The target was a thiamine-binding protein domain-containing protein, possibly just one domain of it: MRLRVEFTTEPFDLDEAPPHALVAREVIEGAELDAVDVGPFGNTVEGGADSVLTAVDALLRKALDAGATRVSLQVNVIGEEEGG

The starting binder was a nanobody (VHH): QVQLVETGGGLVQAGGSLRLSCAASGRTISTYAMAWFRQAPGTEREFVALISRLGGTVYADSVKGRFVISRDNDKNMAYLQMNSLKSEDTAIYYCGAIPRPTKYSDNWWDDIAYWGQGTQVTVSS

Computed backbone of the complex, before any changes:
Amino acid sequence: MRLRVEFTTEPFDLDEAPPHALVAREVIEGAELDAVDVGPFGNTVEGGADSVLTAVDALLRKALDAGATRVSLQVNVIGEEEGG
Amino acid sequence: QVQLVETGGGLVQAGGSLRLSCAASGRTISTYAMAWFRQAPGTEREFVALISRLGGTVYADSVKGRFVISRDNDKNMAYLQMNSLKSEDTAIYYCGAIPRPTKYSDNWWDDIAYWGQGTQVTVSS
Repeated sequence: MRLRVEFTTEPFDLDEAPPHALVAREVIEGAELDAVDVGPFGNTVEGGADSVLTAVDALLRKALDAGATRVSLQVNVIGEEEGG
Repeated sequence: QVQLVETGGGLVQAGGSLRLSCAASGRTISTYAMAWFRQAPGTEREFVALISRLGGTVYADSVKGRFVISRDNDKNMAYLQMNSLKSEDTAIYYCGAIPRPTKYSDNWWDDIAYWGQGTQVTVSS
């Protein structure tokens, strides 16, 4: 099962990335994922379910610990495991 | 590419309200963050408000508490409700769409590449 997770950590900061955004980025860039797309107003990760859900657990814990007051996410099934 | 058209501008007295609309075509806005910017004569374009794909909002300090950004993905529209208008709110207002980046960028302002033509808001005292 392959997943796509879109997420944001809040509050947003227009001038520089807040600590919670930086730690979330570190988590997803360090994870074994098929695709990683990071931006100031939204992030997307794709991969196998186990890898994605492991990354989601870590980003939730670390972002909230670093001061995020809201983490919003949407999880979509985007297919079965593929060798692509 | 997404195409954006702003409507709803006009002349309004200070203290009044106005609702701007941003109609998108070409692509659904469901995968875009949407933003409003404004530009007064002789100034640079300045940020007003942003709404993320997941509904999180951020506002410029000058409009916080007075303006409300919203979106309706079914109608492919974004809106800016402007309340308690002041003369310093007089400007051309532009709607922008922030595509899902294909690569990481810390300079989020550079990712606002899709603009409408603008709609004039004039607040009389």

Residues are numbered sequentially along each chain, not by an antibody scheme. All structures and binding changes here were model predictions, not experimental observations.

The site spanned target strands and neighbouring loops. In the starting complex, binder F47, L50, S52, V58, I98 and W108 gathered around target loop residues F12, L14, P40 and F41. Binder R53 and L54, in CDR2, reached the strands around target E6 and F7, while CDR3 ran past target D37 and V38. Each mutant was made from the running best and compared with it.

## Mutant 1

R53W, L54Q, I98Y and Y104V together ranked lower. The model could not place this binder reliably, so only the old contacts offered clues. Binder R53 had formed a salt bridge with target E6, and L54 had rested against target F7, S72 and L73, where polar glutamine may have fitted poorly.

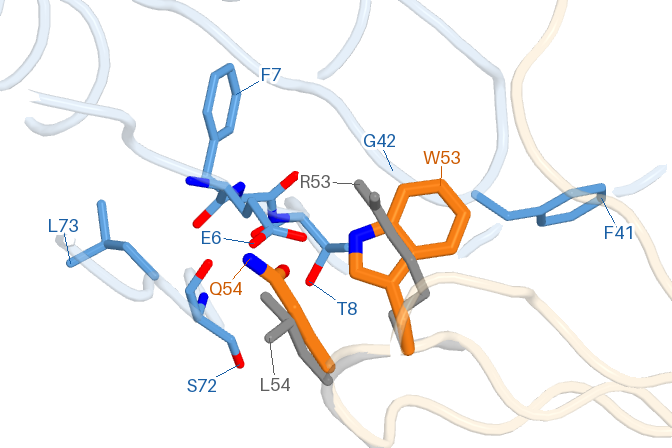
L54Q and R53W laid onto the earlier pose near target E6, F7 and L73, with old side chains gray, new ones orange and target residues blue. Throughout, dashed lines are the polar contacts of just the one model drawn; only those that persist from model to model count as bonds in the text.

## Mutant 2

The predicted effect of R53K, G56P, V58L and W108K was negative, and the pose was uncertain. Binder W108 had covered target L14, P40 and F41. Putting a charge on that hydrophobic patch was one plausible cause.

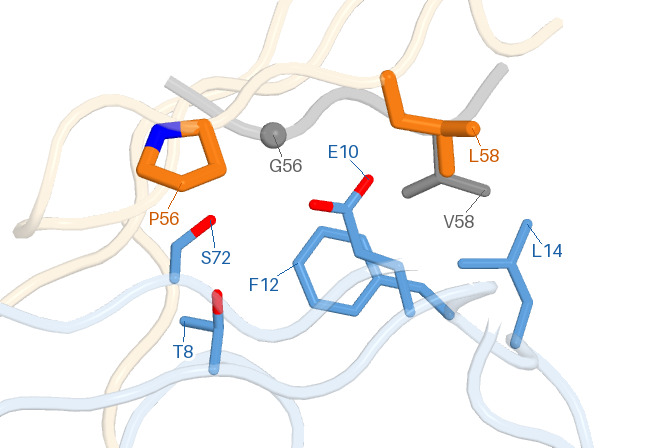
V58L and G56P near target E10, F12 and L14.

## Mutant 3

S52Y with V58L ranked worse, again without a dependable pose. Both binder positions had touched target F12, so the larger side chains may have crowded its ring.

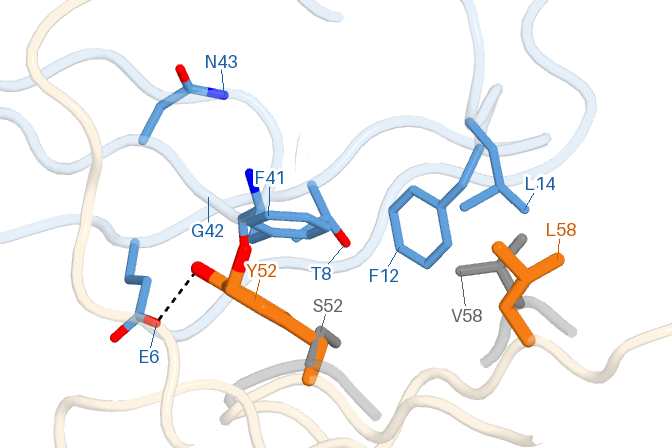
S52Y and V58L near target F12, L14 and F41.

## Mutant 4

L54S and I98W were predicted to weaken binding. No clear complex emerged. Serine could have lost the binder leucine's nonpolar contact with the target strands, while tryptophan added bulk beside target F41.

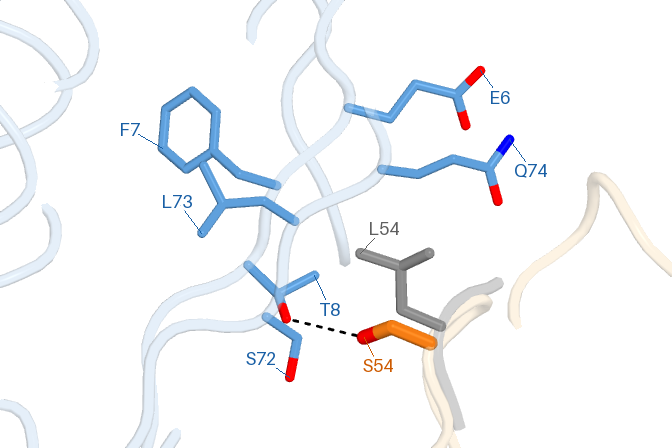
L54S near target F7, S72 and L73.

## Mutant 5

With L54V, T57A and R100M, the binder ranked lower and its placement was unresolved. Valine kept position 54 hydrophobic but shortened it, hinting that reach mattered too, though the other substitutions could have been responsible.

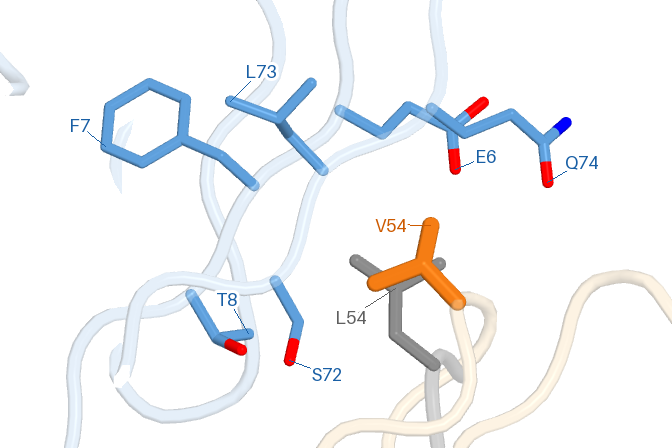
L54V near target F7, S72 and L73.

## Mutant 6

G56S plus Y104L was less likely to bind, by the model, and gave no trustworthy pose. Binder G56 had only grazed the target, whereas Y104 had leaned on target V38, so the missing aromatic ring was a possible explanation.

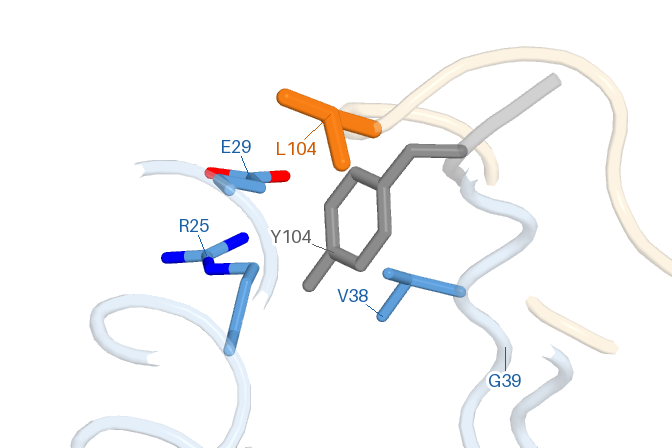
Y104L laid onto the earlier pose near target R25 and V38.

## Mutant 7

L50V, S52R, R100Q and D106I ranked worse, with no settled binding geometry. A long, charged arginine may have been hard to accommodate where the binder's small S52 had met target F12.

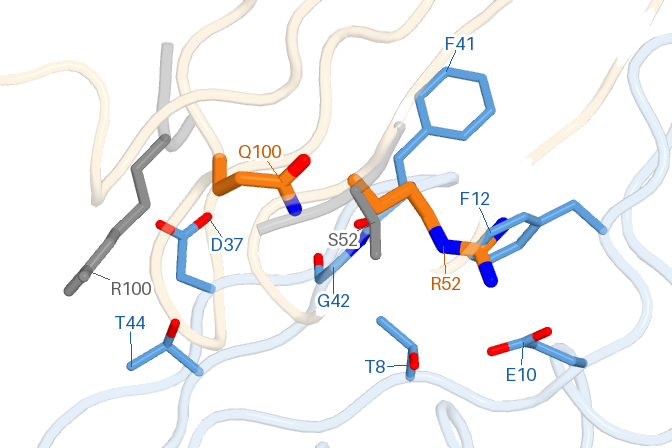
S52R and R100Q laid onto the earlier pose near target F12, D37 and F41.

## Mutant 8

G56Y, R100N and Y104F left the ranking about unchanged. The pose shifted: binder Y56 lay against target E10 and F12, and F104 met target R25 instead of V38. Binder N100 hydrogen-bonded to target D37 and the G42 backbone. These new contacts brought no net gain, and the starting design stayed the running best.

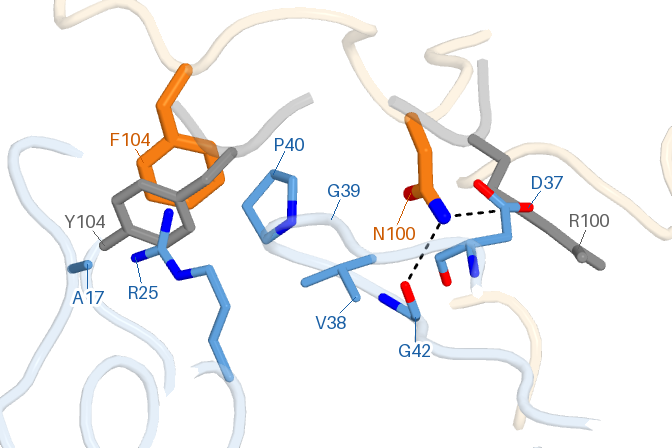
R100N and Y104F near target R25, D37 and G42, with the old binder laid onto the new pose.

## Mutant 9

L50V with R53V ranked about the same and was not kept. Binder V50 still touched target F41. V53 gave up the salt bridge to target E6 and the hydrogen bond to target T44, which binder R100 now bonded instead. The salt bridge therefore seemed dispensable here.

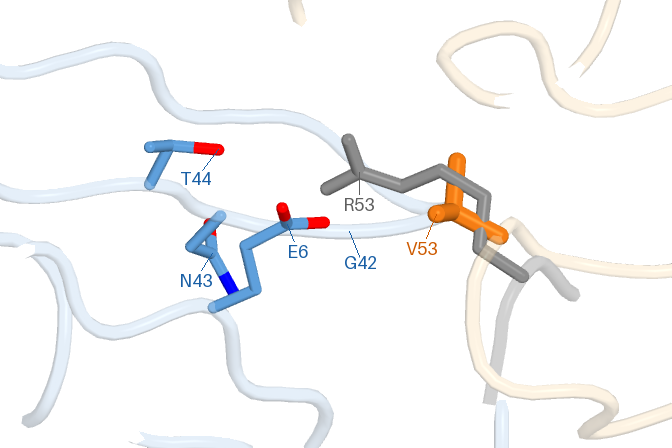
R53V near target E6 and T44.

## Mutant 10

For L50E, R53K, L54P and Y104A, the predicted effect was negative. The docking was too uncertain to interpret, but the set placed a charge beside target F41 and removed both the binder's strand-facing leucine and its aromatic ring at 104.

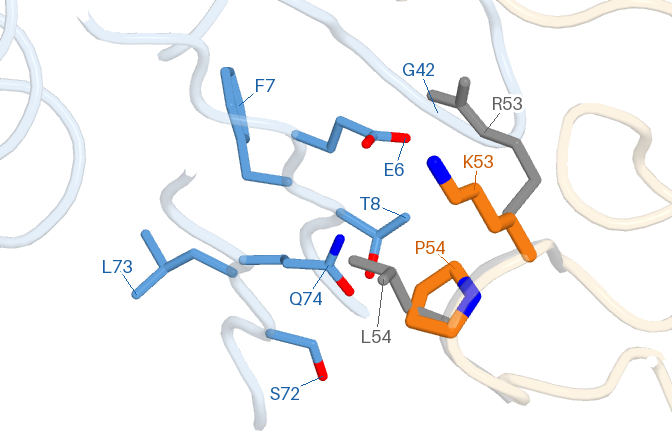
L54P and R53K laid onto the earlier pose near target E6, F7 and L73.

## Mutant 11

R100N and S105G ranked higher, and both were carried forward. Binder R100 had sat near the like-charged target R4; neutral asparagine removed that pairing and hydrogen-bonded to target D37. Binder G105 made backbone-to-backbone hydrogen bonds with target L14 and D15, and Y104 gained contact with target D13 and D15. Since R100N had also appeared in the unimproved mutant 8, glycine may have contributed by letting the loops approach closely.

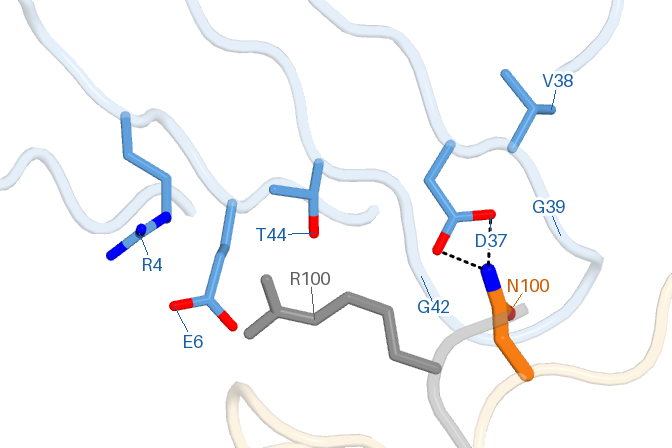
R100N near target R4 and D37.

## Mutant 12

S52A, P101S, Y104W and W109R were predicted to strengthen binding, and this mutant became the running best. Binder A52 touched target F41 as well as F12. W104 spread its larger ring along target E16, A17, P18 and P40, and binder R109 formed a salt bridge with target D15. These gains apparently outweighed the loss of binder P101's contacts with target P40 and F41, and of G105's bond to target L14.

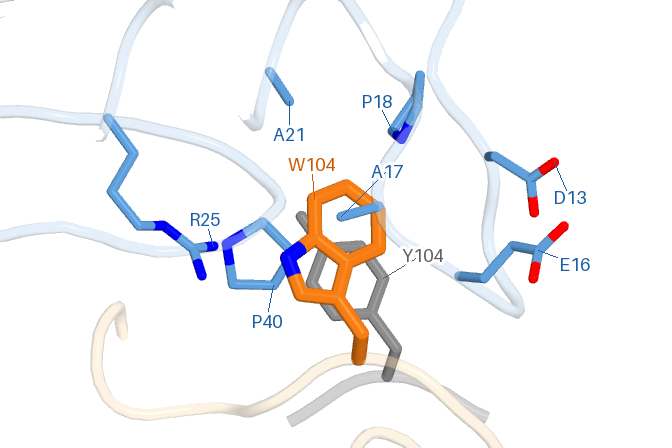
Y104W near target E16, A17, P18 and P40.

## Mutant 13

Y32F and D106K made no real difference to the ranking and were not adopted. Binder position 32 stayed off the target, and K106 only brushed target D15 despite their opposite charges.

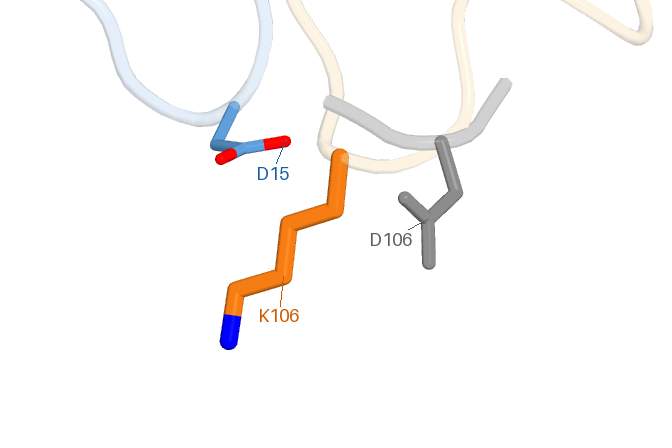
D106K near target D15, with the old binder laid onto the new pose.

## Mutant 14

The mutant carrying A33I, T102S and R109K was more likely to bind, by the model, and became the running best. Binder I33 offered target F41 a larger hydrophobic side chain, while S102 loosened its contact with target P40 and K109 lost the salt bridge to target D15. Binder W104 gained a hydrogen bond to the target E16 backbone, and G105 regained its bond to target L14. The fit between the loops may thus have mattered more than the charge pair.

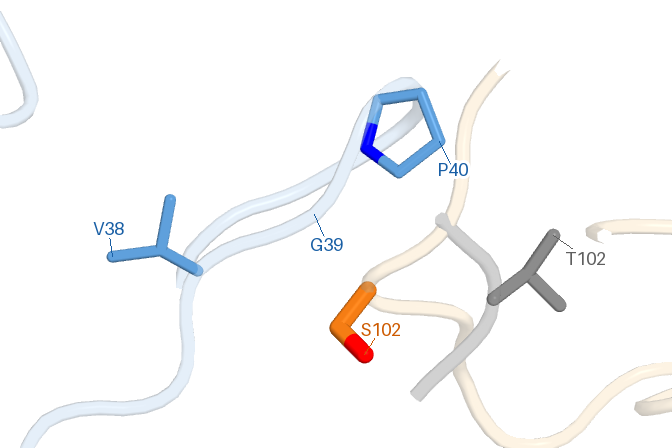
T102S near target V38, G39 and P40.

## Mutant 15

L50V, T57L, N100Y and W104H ranked far lower. Binder Y100 lost the hydrogen bond to target D37 and lay by target G42 and N43. The smaller H104 bonded to target R25 but left the target's D13–A17 stretch, and binder G105 lost its backbone bonds there. Release of that loop probably contributed to the drop.

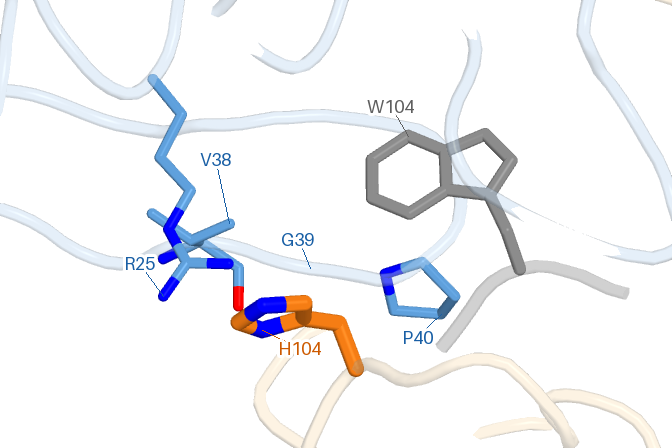
W104H near target R25, V38 and P40, with the old binder laid onto the new pose.

## Mutant 16

The predicted effect of T31I, D106K, N107A and K109R was positive, and all four were kept. None of these binder positions held a lasting contact with the target before or after, so the contacts did not explain the gain.

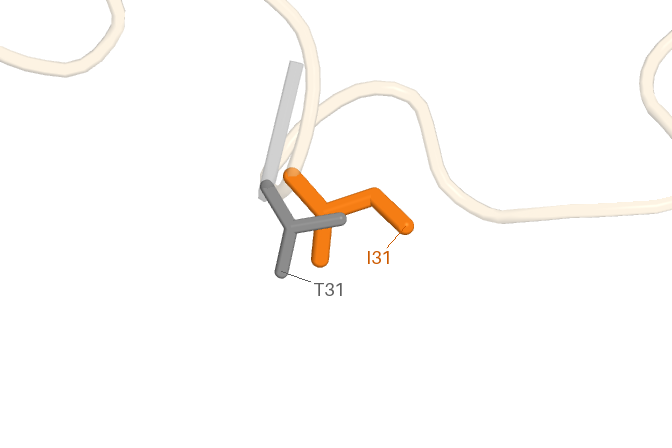
T31I, with no target residue near enough to draw.

## Mutant 17

A52S, G56D, S101Y and G105F were predicted to weaken binding greatly. The model found no reliable pose. Phenylalanine at binder 105 may have blocked the close backbone approach to target L14 and D15, and D56 put a negative charge near target E10.

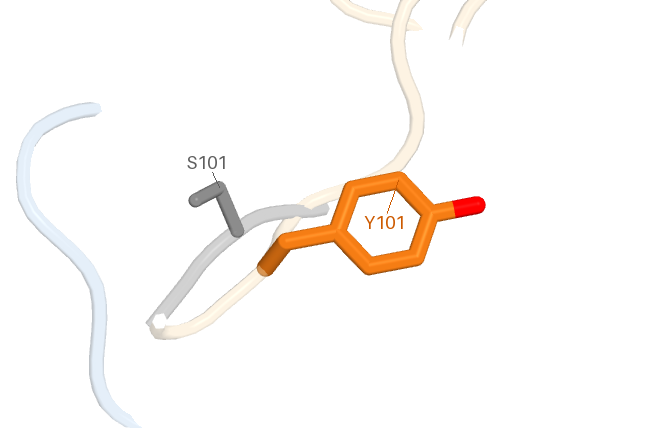
S101Y laid onto the earlier pose, with no target residue near enough to draw.

## Mutant 18

L50H, G56N, T57A and N100S ranked much worse, leaving the pose in doubt. Histidine brought polarity against target F41, and serine at binder 100 may have been too short to reach target D37.

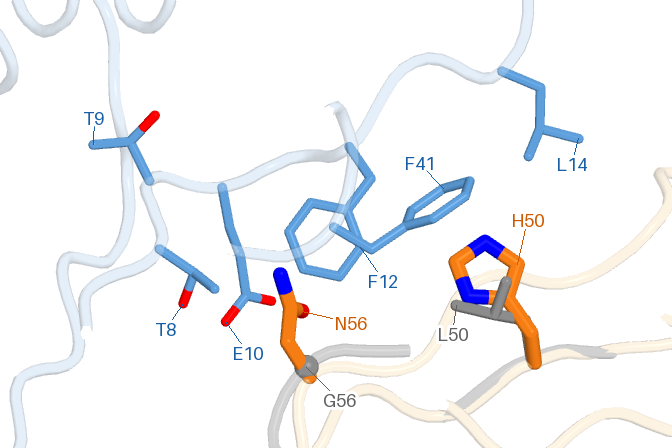
G56N and L50H laid onto the earlier pose near target E10, F12 and F41.

## Mutant 19

I98L with I112F ranked better and was kept. Neither binder position was in stable contact with the target, so any effect was presumably indirect. Binder W108 regained a hydrogen bond to the target L14 backbone and N100 settled against target G42. Binder W104 picked up target P18 but lost its backbone hydrogen bonds.

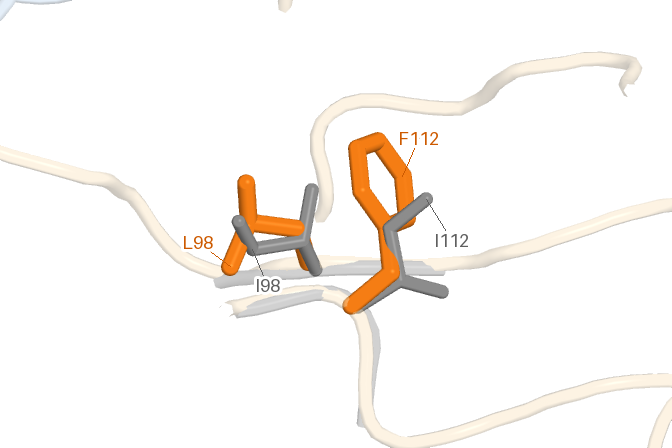
I98L and I112F, with no target residue near enough to draw.

## The overall best

Mutant 19 was the best design, combining the changes from mutants 11, 12, 14, 16 and 19. It ranked far above the start, with a confidently predicted interface.

Its sequence was: QVQLVETGGGLVQAGGSLRLSCAASGRTISIYIMAWFRQAPGTEREFVALIARLGGTVYADSVKGRFVISRDNDKNMAYLQMNSLKSEDTAIYYCGALPNSSKWGKAWRDDFAYWGQGTQVTVSS

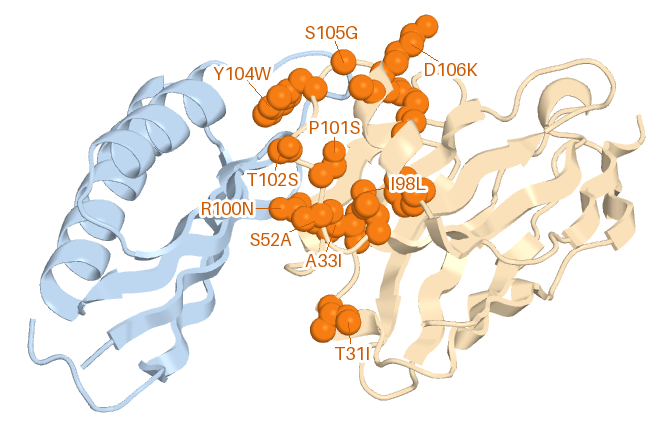
The final complex, with the target pale blue, the binder pale orange and side chains that differ from the start as orange spheres.

## What the predictions favored

Substitutions always came in groups, so these preferences were inferences. The predictions favored hydrophobic cover for target F12, L14 and F41, supplied by binder I33, F47, L50, V58 and W108 around a small A52. Binder L54 suited the strands at target F7, S72 and L73, and every mutant that replaced it ranked lower. Binder R53 retained its salt bridge to target E6, although valine was tolerated there.

In CDR3, the model favored a neutral hydrogen-bonding asparagine at 100 for target D37 and G42, a large aromatic at 104 for target E16–P18 and P40, and glycine at 105 for backbone pairing with target D15.

The changes to avoid, by these predictions, were bulk at binder 52, 58 or 105, polar or charged side chains at 50 or 108, and smaller or nonaromatic residues at 104.